# Substitutions in a nanobody designed against reactive intermediate/imine deaminase

Target, reactive intermediate/imine deaminase: MSRQVIHTENAPAAIGTYSQAILVDNTLYLSGQIGLDPYSMELVEGIEAQIRRVFDNLKAVCEAAGGSLADIAKLNIFLTDLSNFQLVNQIMGEYFAQPYPARAALGVASLPKGALVEMDGIVIINQ

Starting nanobody: QVQLVESGGGLVQAGGSLRLSCAASGFTSSLDLVYWYRQAPGKEREWVAAISSSGDRTEYADSVKGRFTISRDNAKNTVYLQMNSLKPEDTAVYYCYVYSGGQYWGQGTQVTVSA

Structure prediction before any mutation:
């Protein structure tokens, strides 16, 4: 069983007691992503921009592990306002093609740095 | 043994300049994206500037744009922060951060700007 830390400068650097992702054999465990710009480490403004930034960040981490967004098996979505779930569905159509990942969406009281959305996931690399 | 060592801090009058260095040693490859952060007494650590691994993209906090310039010499594994037109509000301990198989902060270098 191999265990590898995944890191890319194309996603917000891991600052603190976490990694961007951990790859165990062919299973990639993604840390939660909020809509941070990888350079400034500041949230982009607005829920639509944050959703897109989250997918761009997850995409970068998946690619660093040799995969893509298409390899996400399970996606967890956390929103401070669950009414934005419809917007998540719309934007997912731009980032994903069928078959779509398994998914959960939850309303939460708050997210780090005042973020409006956070997502994490489990990725299966290669086939 | 990996190390990040900042240097170049000191006491300077407002309007003056300092050049900070962040020298990396013991790393097996070139540094990835490098951040400069700073922390004033009683405040949270705040982002100042970032430079990509190749050096072709730089970003700055609004409070320092036009006054600070980040650069790197990948042959020496060293990142620089040229600080011009210094203001008293720039007084802080300056830290570099890099990710390279782990998270590394330097020890910090004190910059004090007197009125």
């Amino acid at each position: 069983m191999s265990r590898q830390v995944i890191h890319t400068e194309n996603a917000p650097a891991a600052i603190g007691t976490y990694s961007q992702a951990i790859l165990v054999d062919n299973t990639l465990y993604l840390s939660g992503q909020i809509g941070l710009d990888p350079y400034s480490m500041e949230l982009v403004e607005g829920i639509e921009a944050q959703i897109r930034r989250v997918f761009d960040n997850l995409k970068a981490v998946c690619e660093a592990a040799g995969g893509s967004l298409a390899d996400i098996a399970k996606l967890n979505i956390f929103l401070t306002d669950l009414s934005n779930f419809q917007l998540v569905n719309q934007i997912m159509g731009e980032y994903f093609a069928q078959p779509y990942p398994a998914r959960a969406a939850l309303g939460v009281a708050s997210l780090p740095k005042g973020a409006l959305v956070e997502m994490d996931g489990i990725v299966i690399i290669n086939q | 043994q990996v190390q990040l060592v900042e240097s170049g801090g000191g006491l300077v009058q407002a309007g003056g300049s300092l050049r900070l260095s962040c020298a990396a040693s013991g790393f097996t490859s070139s540094l990835d994206l490098v951040y400069w952060y700073r922390q004033a007494p009683g405040k949270e650590r705040e982002w100042v500037a970032a430079i990509s691994s190749s050096g072709d993209r730089t970003e700055y906090a609004d409070s320092v744009k036009g006054r600070f310039t980040i650069s790197r010499d990948n042959a020496k594994n060293t990142v620089y922060l040229q600080m011009n037109s210094l203001k008293p509000e720039d007084t802080a301990v300056y830290y570099c951060y890099v990710y390279s198989g782990g998270q590394y902060w330097g020890q910090g270098t004190q910059v004090t700007v007197s009125a």

The nanobody faced a set of target loops. One stretch offered His7, acidic Glu9 and a hydrophobic run of Ala13, Ala14 and Ile15, while another presented Pro38, Tyr39, Ser40 and Met41. Residues are numbered sequentially along each chain, not by an antibody scheme.

All structures and binding effects here were computed, not measured. Each trial changed the baseline, the best design so far, and a substitution was carried forward only if it improved on that design.

## Tyr97Glu

The binder's Tyr97, in CDR3, lay against target Ala13 and Ile15 and hydrogen-bonded to the backbone of Ala14. Given Tyr97Glu, the model expected greatly diminished binding. No reliable pose emerged, perhaps because a carboxylate is costly to bury beside hydrophobic side chains.

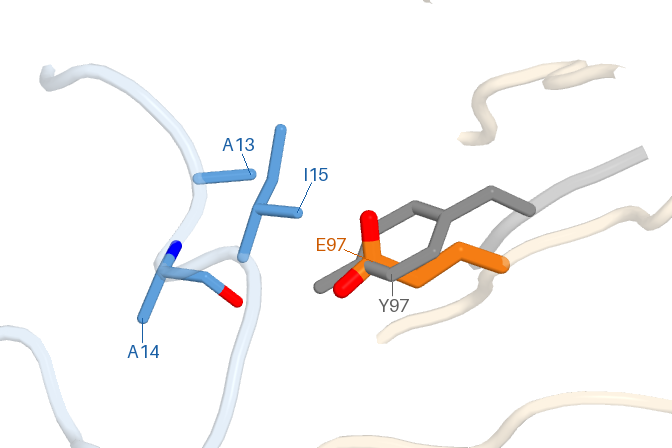
Tyr97Glu, with the old side chain in gray, the new one in orange, and target Ala13, Ala14 and Ile15 in blue. Only one of the repeated predictions is pictured each time, with dashes for its possible hydrogen bonds; the text goes by what most predictions agree on, which may be fewer bonds.

## Glu59Ile

In CDR2, the binder's Glu59 rested against target Tyr39. Glu59Ile left predicted affinity far below the baseline, and the complex could not be modelled with confidence. Isoleucine branches near the backbone and may fit beside the ring less easily than flexible glutamate.

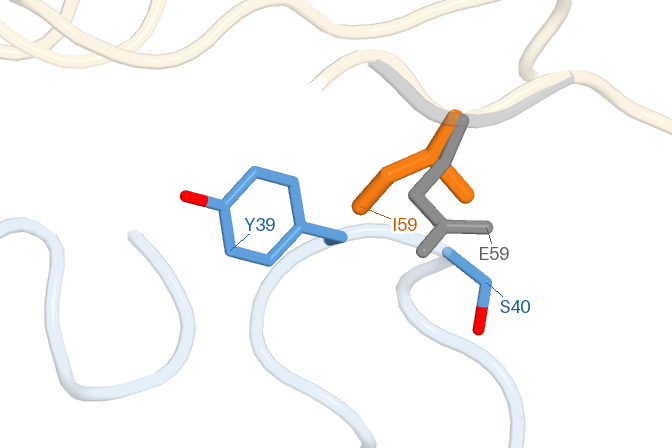
Glu59Ile laid onto the baseline pose, with target Tyr39 and Ser40.

## Arg57Leu

The binder's Arg57, also in CDR2, leaned on the same target Tyr39. With Arg57Leu introduced, computed affinity fell sharply, and the binder's placement became uncertain. Arginine can lay its long chain and flat, charged tip against an aromatic ring, which leucine probably could not reproduce.

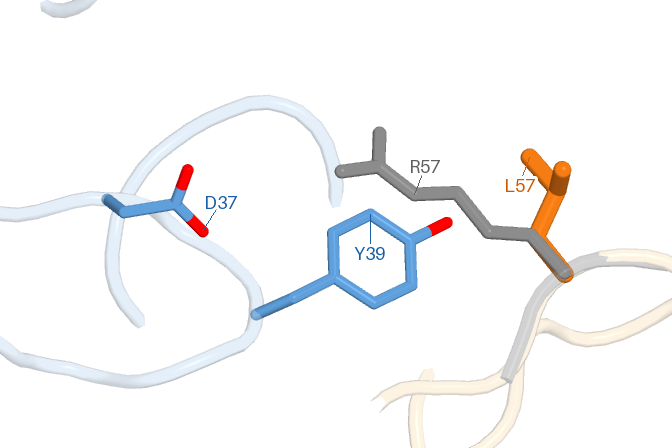
Arg57Leu laid onto the baseline pose, with target Asp37 and Tyr39.

## Ser53Asp

Ser53 in the binder's CDR2 hydrogen-bonded to target Glu9 through both backbone and side chain. Relative to the baseline, Ser53Asp made the nanobody a much poorer predicted binder, with no dependable pose. Replacing a hydroxyl donor with a negative charge likely repelled Glu9.

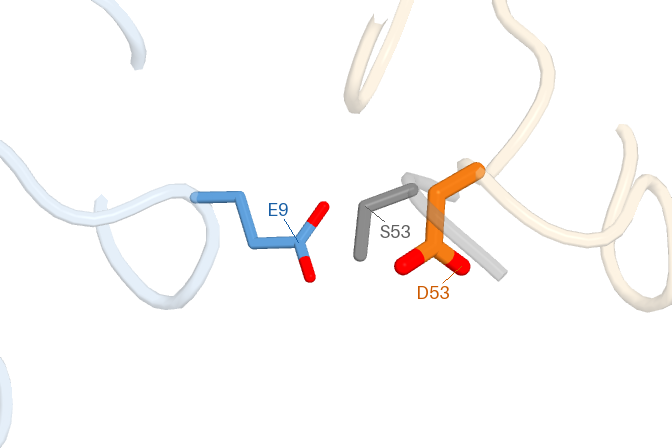
Ser53Asp beside target Glu9.

## Tyr99Met

The binder's Tyr99, in CDR3, touched target His7. Tyr99Met seemed to hurt modelled binding.

Methionine kept His7 and reached target Ala13, Ala14 and Gln20, while binder Asp32 gained a hydrogen bond to His7. However, binder Tyr97 lost target Ala13, and binder Trp105 lost target Ile15. Those losses, or the missing ring, may have outweighed the gains.

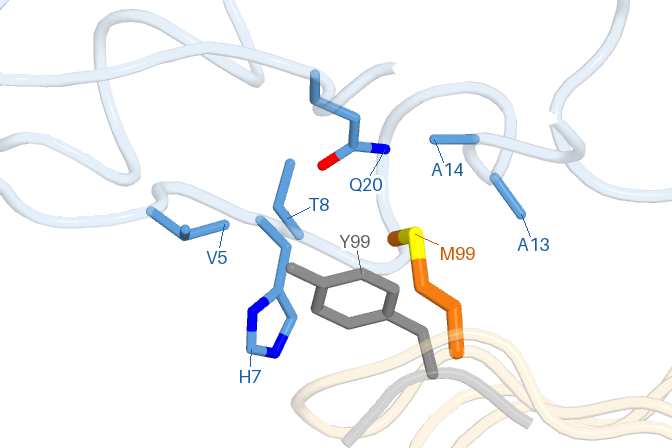
Tyr99Met with target residues including His7, Ala13, Ala14 and Gln20.

## Ser52Phe

The binder's small Ser52, in CDR2, sat against target Tyr39. Given Ser52Phe, binding was expected to be much weaker, and no convincing arrangement was found. Aromatic rings often pair well, but there may have been no room for another here.

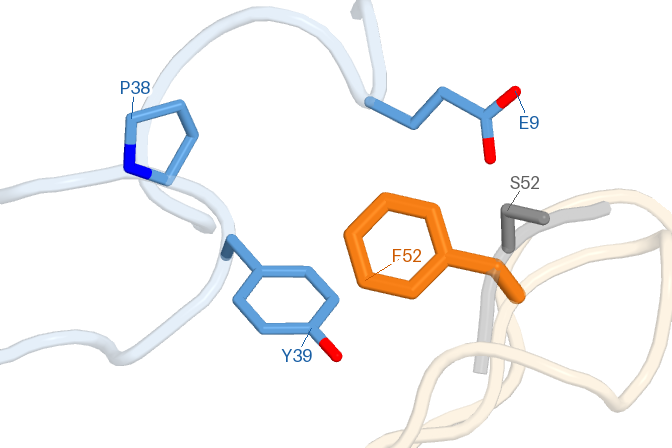
Ser52Phe with target Glu9, Pro38 and Tyr39.

## Arg57Asn

This trial put a neutral amide where binder Arg57 met target Tyr39. Predicted affinity with Arg57Asn was diminished versus the baseline, and the pose was unresolved. The penalty was smaller than with leucine, suggesting that polarity helped without replacing arginine's reach or charge.

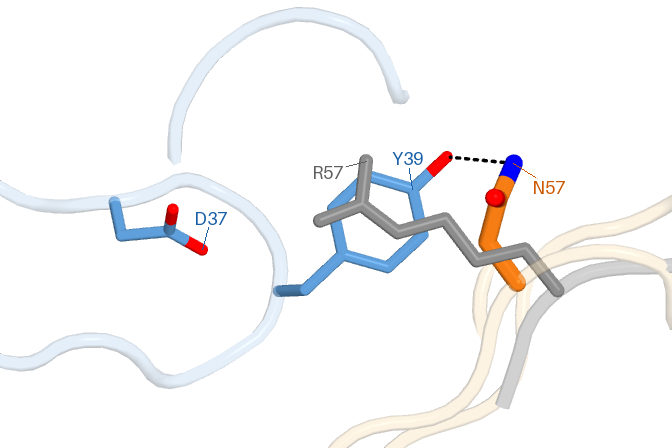
Arg57Asn with target Asp37 and Tyr39.

## Arg57Ser

Here a short, hydroxyl-bearing side chain replaced binder Arg57 beside target Tyr39. With Arg57Ser in place, modelled affinity dropped steeply, leaving no trustworthy pose. Polarity alone was apparently insufficient, and serine was probably too short to cover the ring.

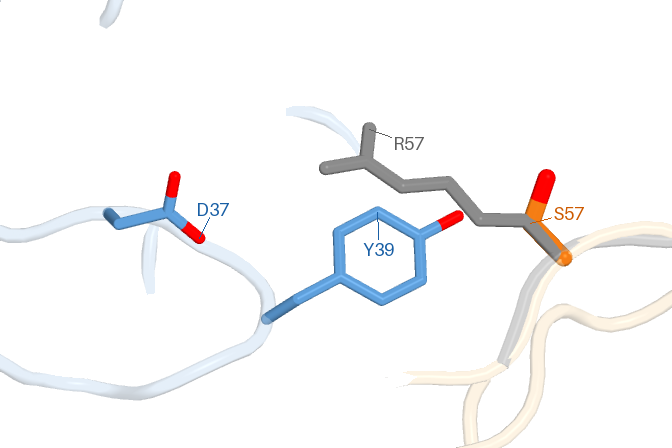
Arg57Ser laid onto the baseline pose, with target Asp37 and Tyr39.

## Ser52Arg

Binder Ser52, which touched target Tyr39, was exchanged for a long, positive residue. Ser52Arg made the nanobody a far poorer predicted binder than the baseline, with no clear docking geometry. Any attraction to target Glu9 was presumably outweighed by the added bulk.

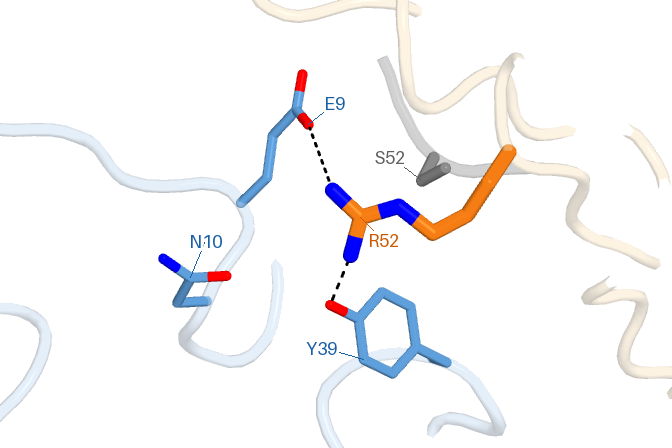
Ser52Arg with target Glu9, Asn10 and Tyr39.

## Ser52Ile

A branched hydrocarbon took the place of binder Ser52 against target Tyr39. Ser52Ile appeared to harm computed binding, and the pose was again uncertain. Isoleucine cost less than the larger phenylalanine or arginine, consistent with limited space.

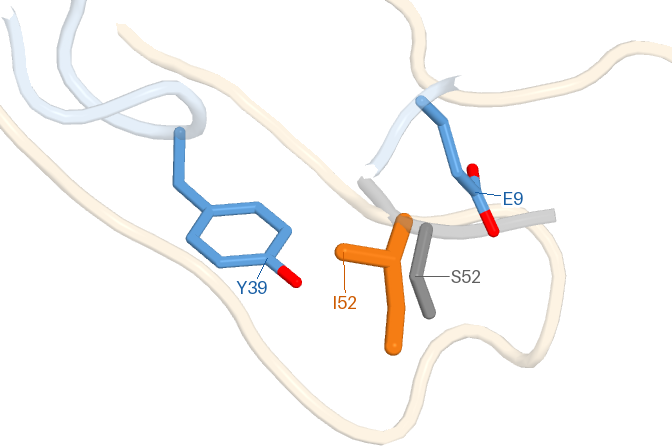
Ser52Ile with target Glu9 and Tyr39.

## Leu33Val

In CDR1, the binder's Leu33 contacted target Glu9 and Tyr39, and its backbone hydrogen-bonded to Glu9. Given Leu33Val, the model expected weaker binding.

Valine still touched both residues, but the hydrogen bond disappeared, as did the contact between binder Tyr97 and target Ala13. Branching closer to the main chain may have shifted the loop.

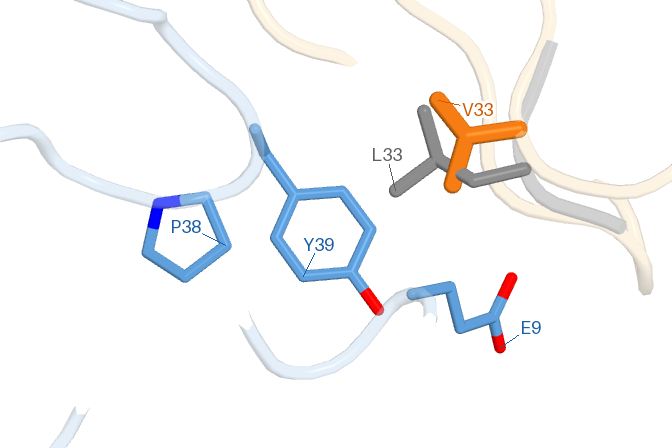
Leu33Val with target Glu9, Pro38 and Tyr39.

## Tyr97Leu

This trial put an aliphatic residue at binder Tyr97, which touched target Ala13 and Ile15 and hydrogen-bonded to the Ala14 backbone. Tyr97Leu left predicted affinity greatly reduced versus the baseline, without a credible pose. Since neither leucine nor glutamate served, this baseline probably relied on tyrosine's ring, its hydroxyl or both.

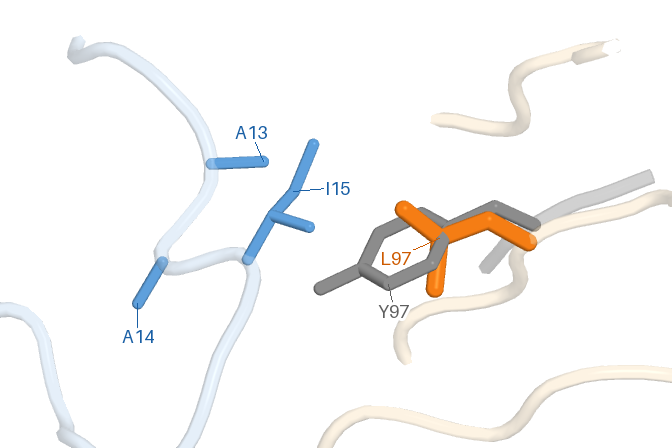
Tyr97Leu with target Ala13, Ala14 and Ile15.

## Tyr35Trp

The binder's Tyr35, in CDR1, touched target Ala13, Ile15, Tyr39 and Met41 and hydrogen-bonded to the Pro38 backbone. With Tyr35Trp introduced, predicted affinity rose sharply, and this design became the baseline.

Tryptophan kept only Met41 among those packing partners and hydrogen-bonded to the target's Tyr39 backbone instead. Binder Asp32 gained a hydrogen bond to target His7 and contact with Glu9, and binder Tyr99 reached target Ala13. Binder Tyr37, Ser52 and Tyr97 lost target Ile15, Tyr39 and Ala13, respectively. The larger indole, with its NH donor, may have seated the whole interface more favorably.

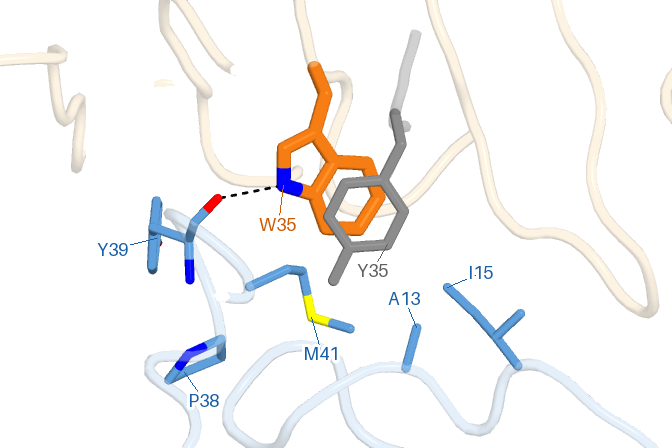
Tyr35Trp with target Ala13, Ile15, Pro38, Tyr39 and Met41.

## Tyr99Phe

In the new baseline, binder Tyr99 lay across target Ala13, Ala14 and Ile15 and hydrogen-bonded to the Ala14 backbone. Tyr99Phe seemed to help modelled binding, and it joined Tyr35Trp in the baseline.

Phenylalanine preserved the packing without the hydrogen bond. On this hydrophobic patch, that bond may not have repaid the cost of stripping water from the hydroxyl. Unlike the earlier methionine, phenylalanine also retained the ring.

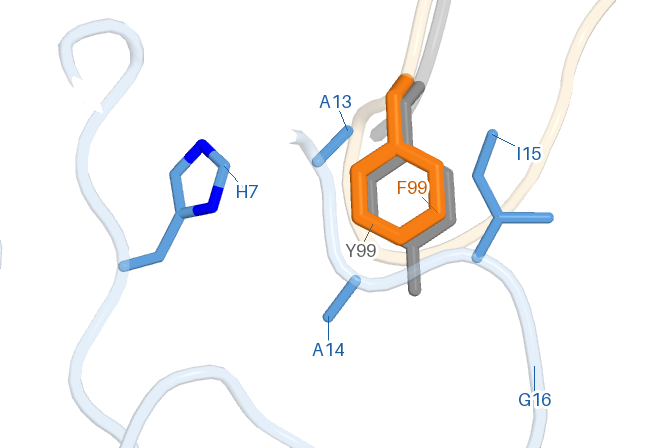
Tyr99Phe with target His7, Ala13, Ala14, Ile15 and Gly16.

## Glu59Gly

Binder Glu59 still rested on target Tyr39 when it was changed to glycine. Relative to the baseline, Glu59Gly made the nanobody a poorer predicted binder. Glycine only grazed Tyr39. Together with the isoleucine result, this suggested that the position needed a side chain of suitable shape or polarity.

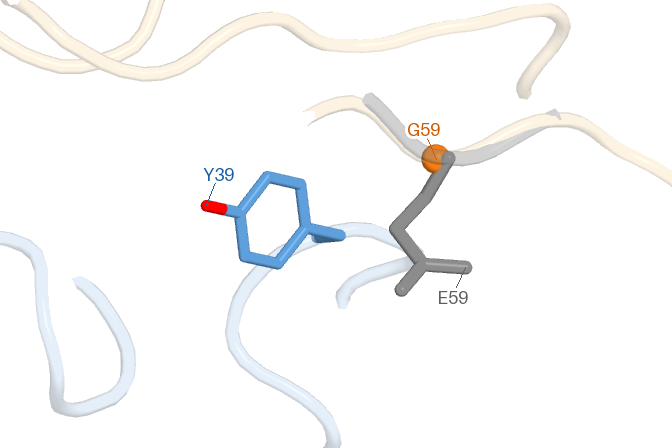
Glu59Gly beside target Tyr39.

## Arg57Gly

Binder Arg57 also remained against target Tyr39, and this trial removed its side chain. Arg57Gly appeared to hurt computed binding severely, and no reliable complex emerged. As with the other replacements here, losing arginine's reach or charge was a plausible cause.

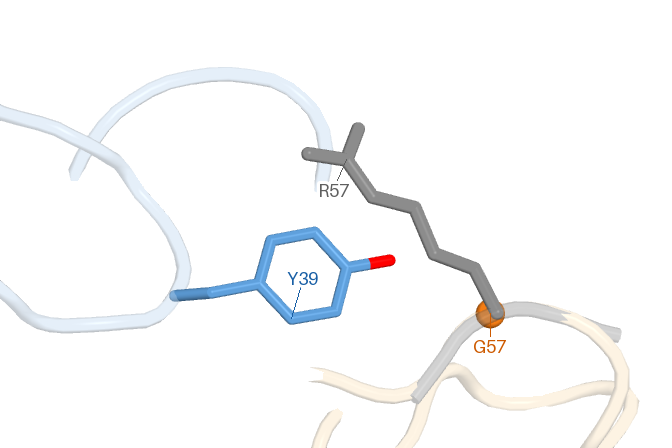
Arg57Gly laid onto the baseline pose, with target Tyr39.

## The best design: Tyr35Trp/Tyr99Phe

Tyr35Trp/Tyr99Phe was predicted to bind far better than the starting nanobody, and its interface was modelled with confidence.

Its sequence: QVQLVESGGGLVQAGGSLRLSCAASGFTSSLDLVWWYRQAPGKEREWVAAISSSGDRTEYADSVKGRFTISRDNAKNTVYLQMNSLKPEDTAVYYCYVFSGGQYWGQGTQVTVSA

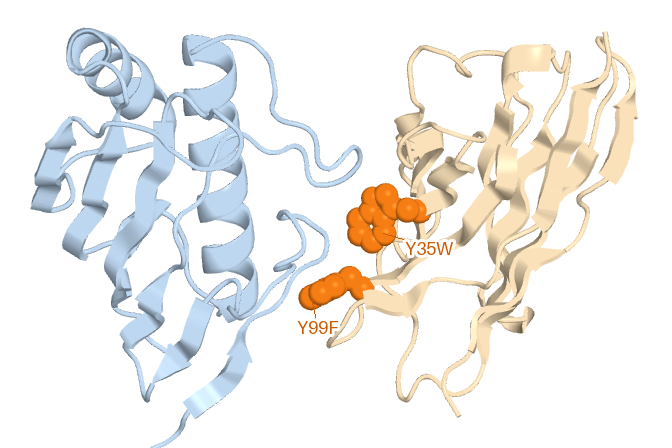
The whole complex, with the target in pale blue, the binder in pale orange and the Tyr35Trp/Tyr99Phe side chains as orange spheres.

## What this target wants from a binder

The predictions favored surrounding target Tyr39. Binder Trp35 and framework Trp47 hydrogen-bonded to its backbone, while Leu33, Trp47, Ala50, Arg57 and Glu59 lay against it. Tryptophan was preferred at 35, and long, charged arginine and glutamate at 57 and 59 beat every shorter replacement tried.

At target Glu9, the models favored hydrogen bonds from binder Ser53 and the Leu33 backbone. Over target Ala13, Ala14 and Ile15, they preferred a plain aromatic ring at binder position 99, though phenylalanine was tested only alongside Trp35.

The predictions argued against an acid at binder position 53, valine at 33, methionine at 99, bulk at 52, and glutamate or leucine at 97. Those lessons came from the starting design, and Ser52 and Tyr97 no longer contacted the target in the final model.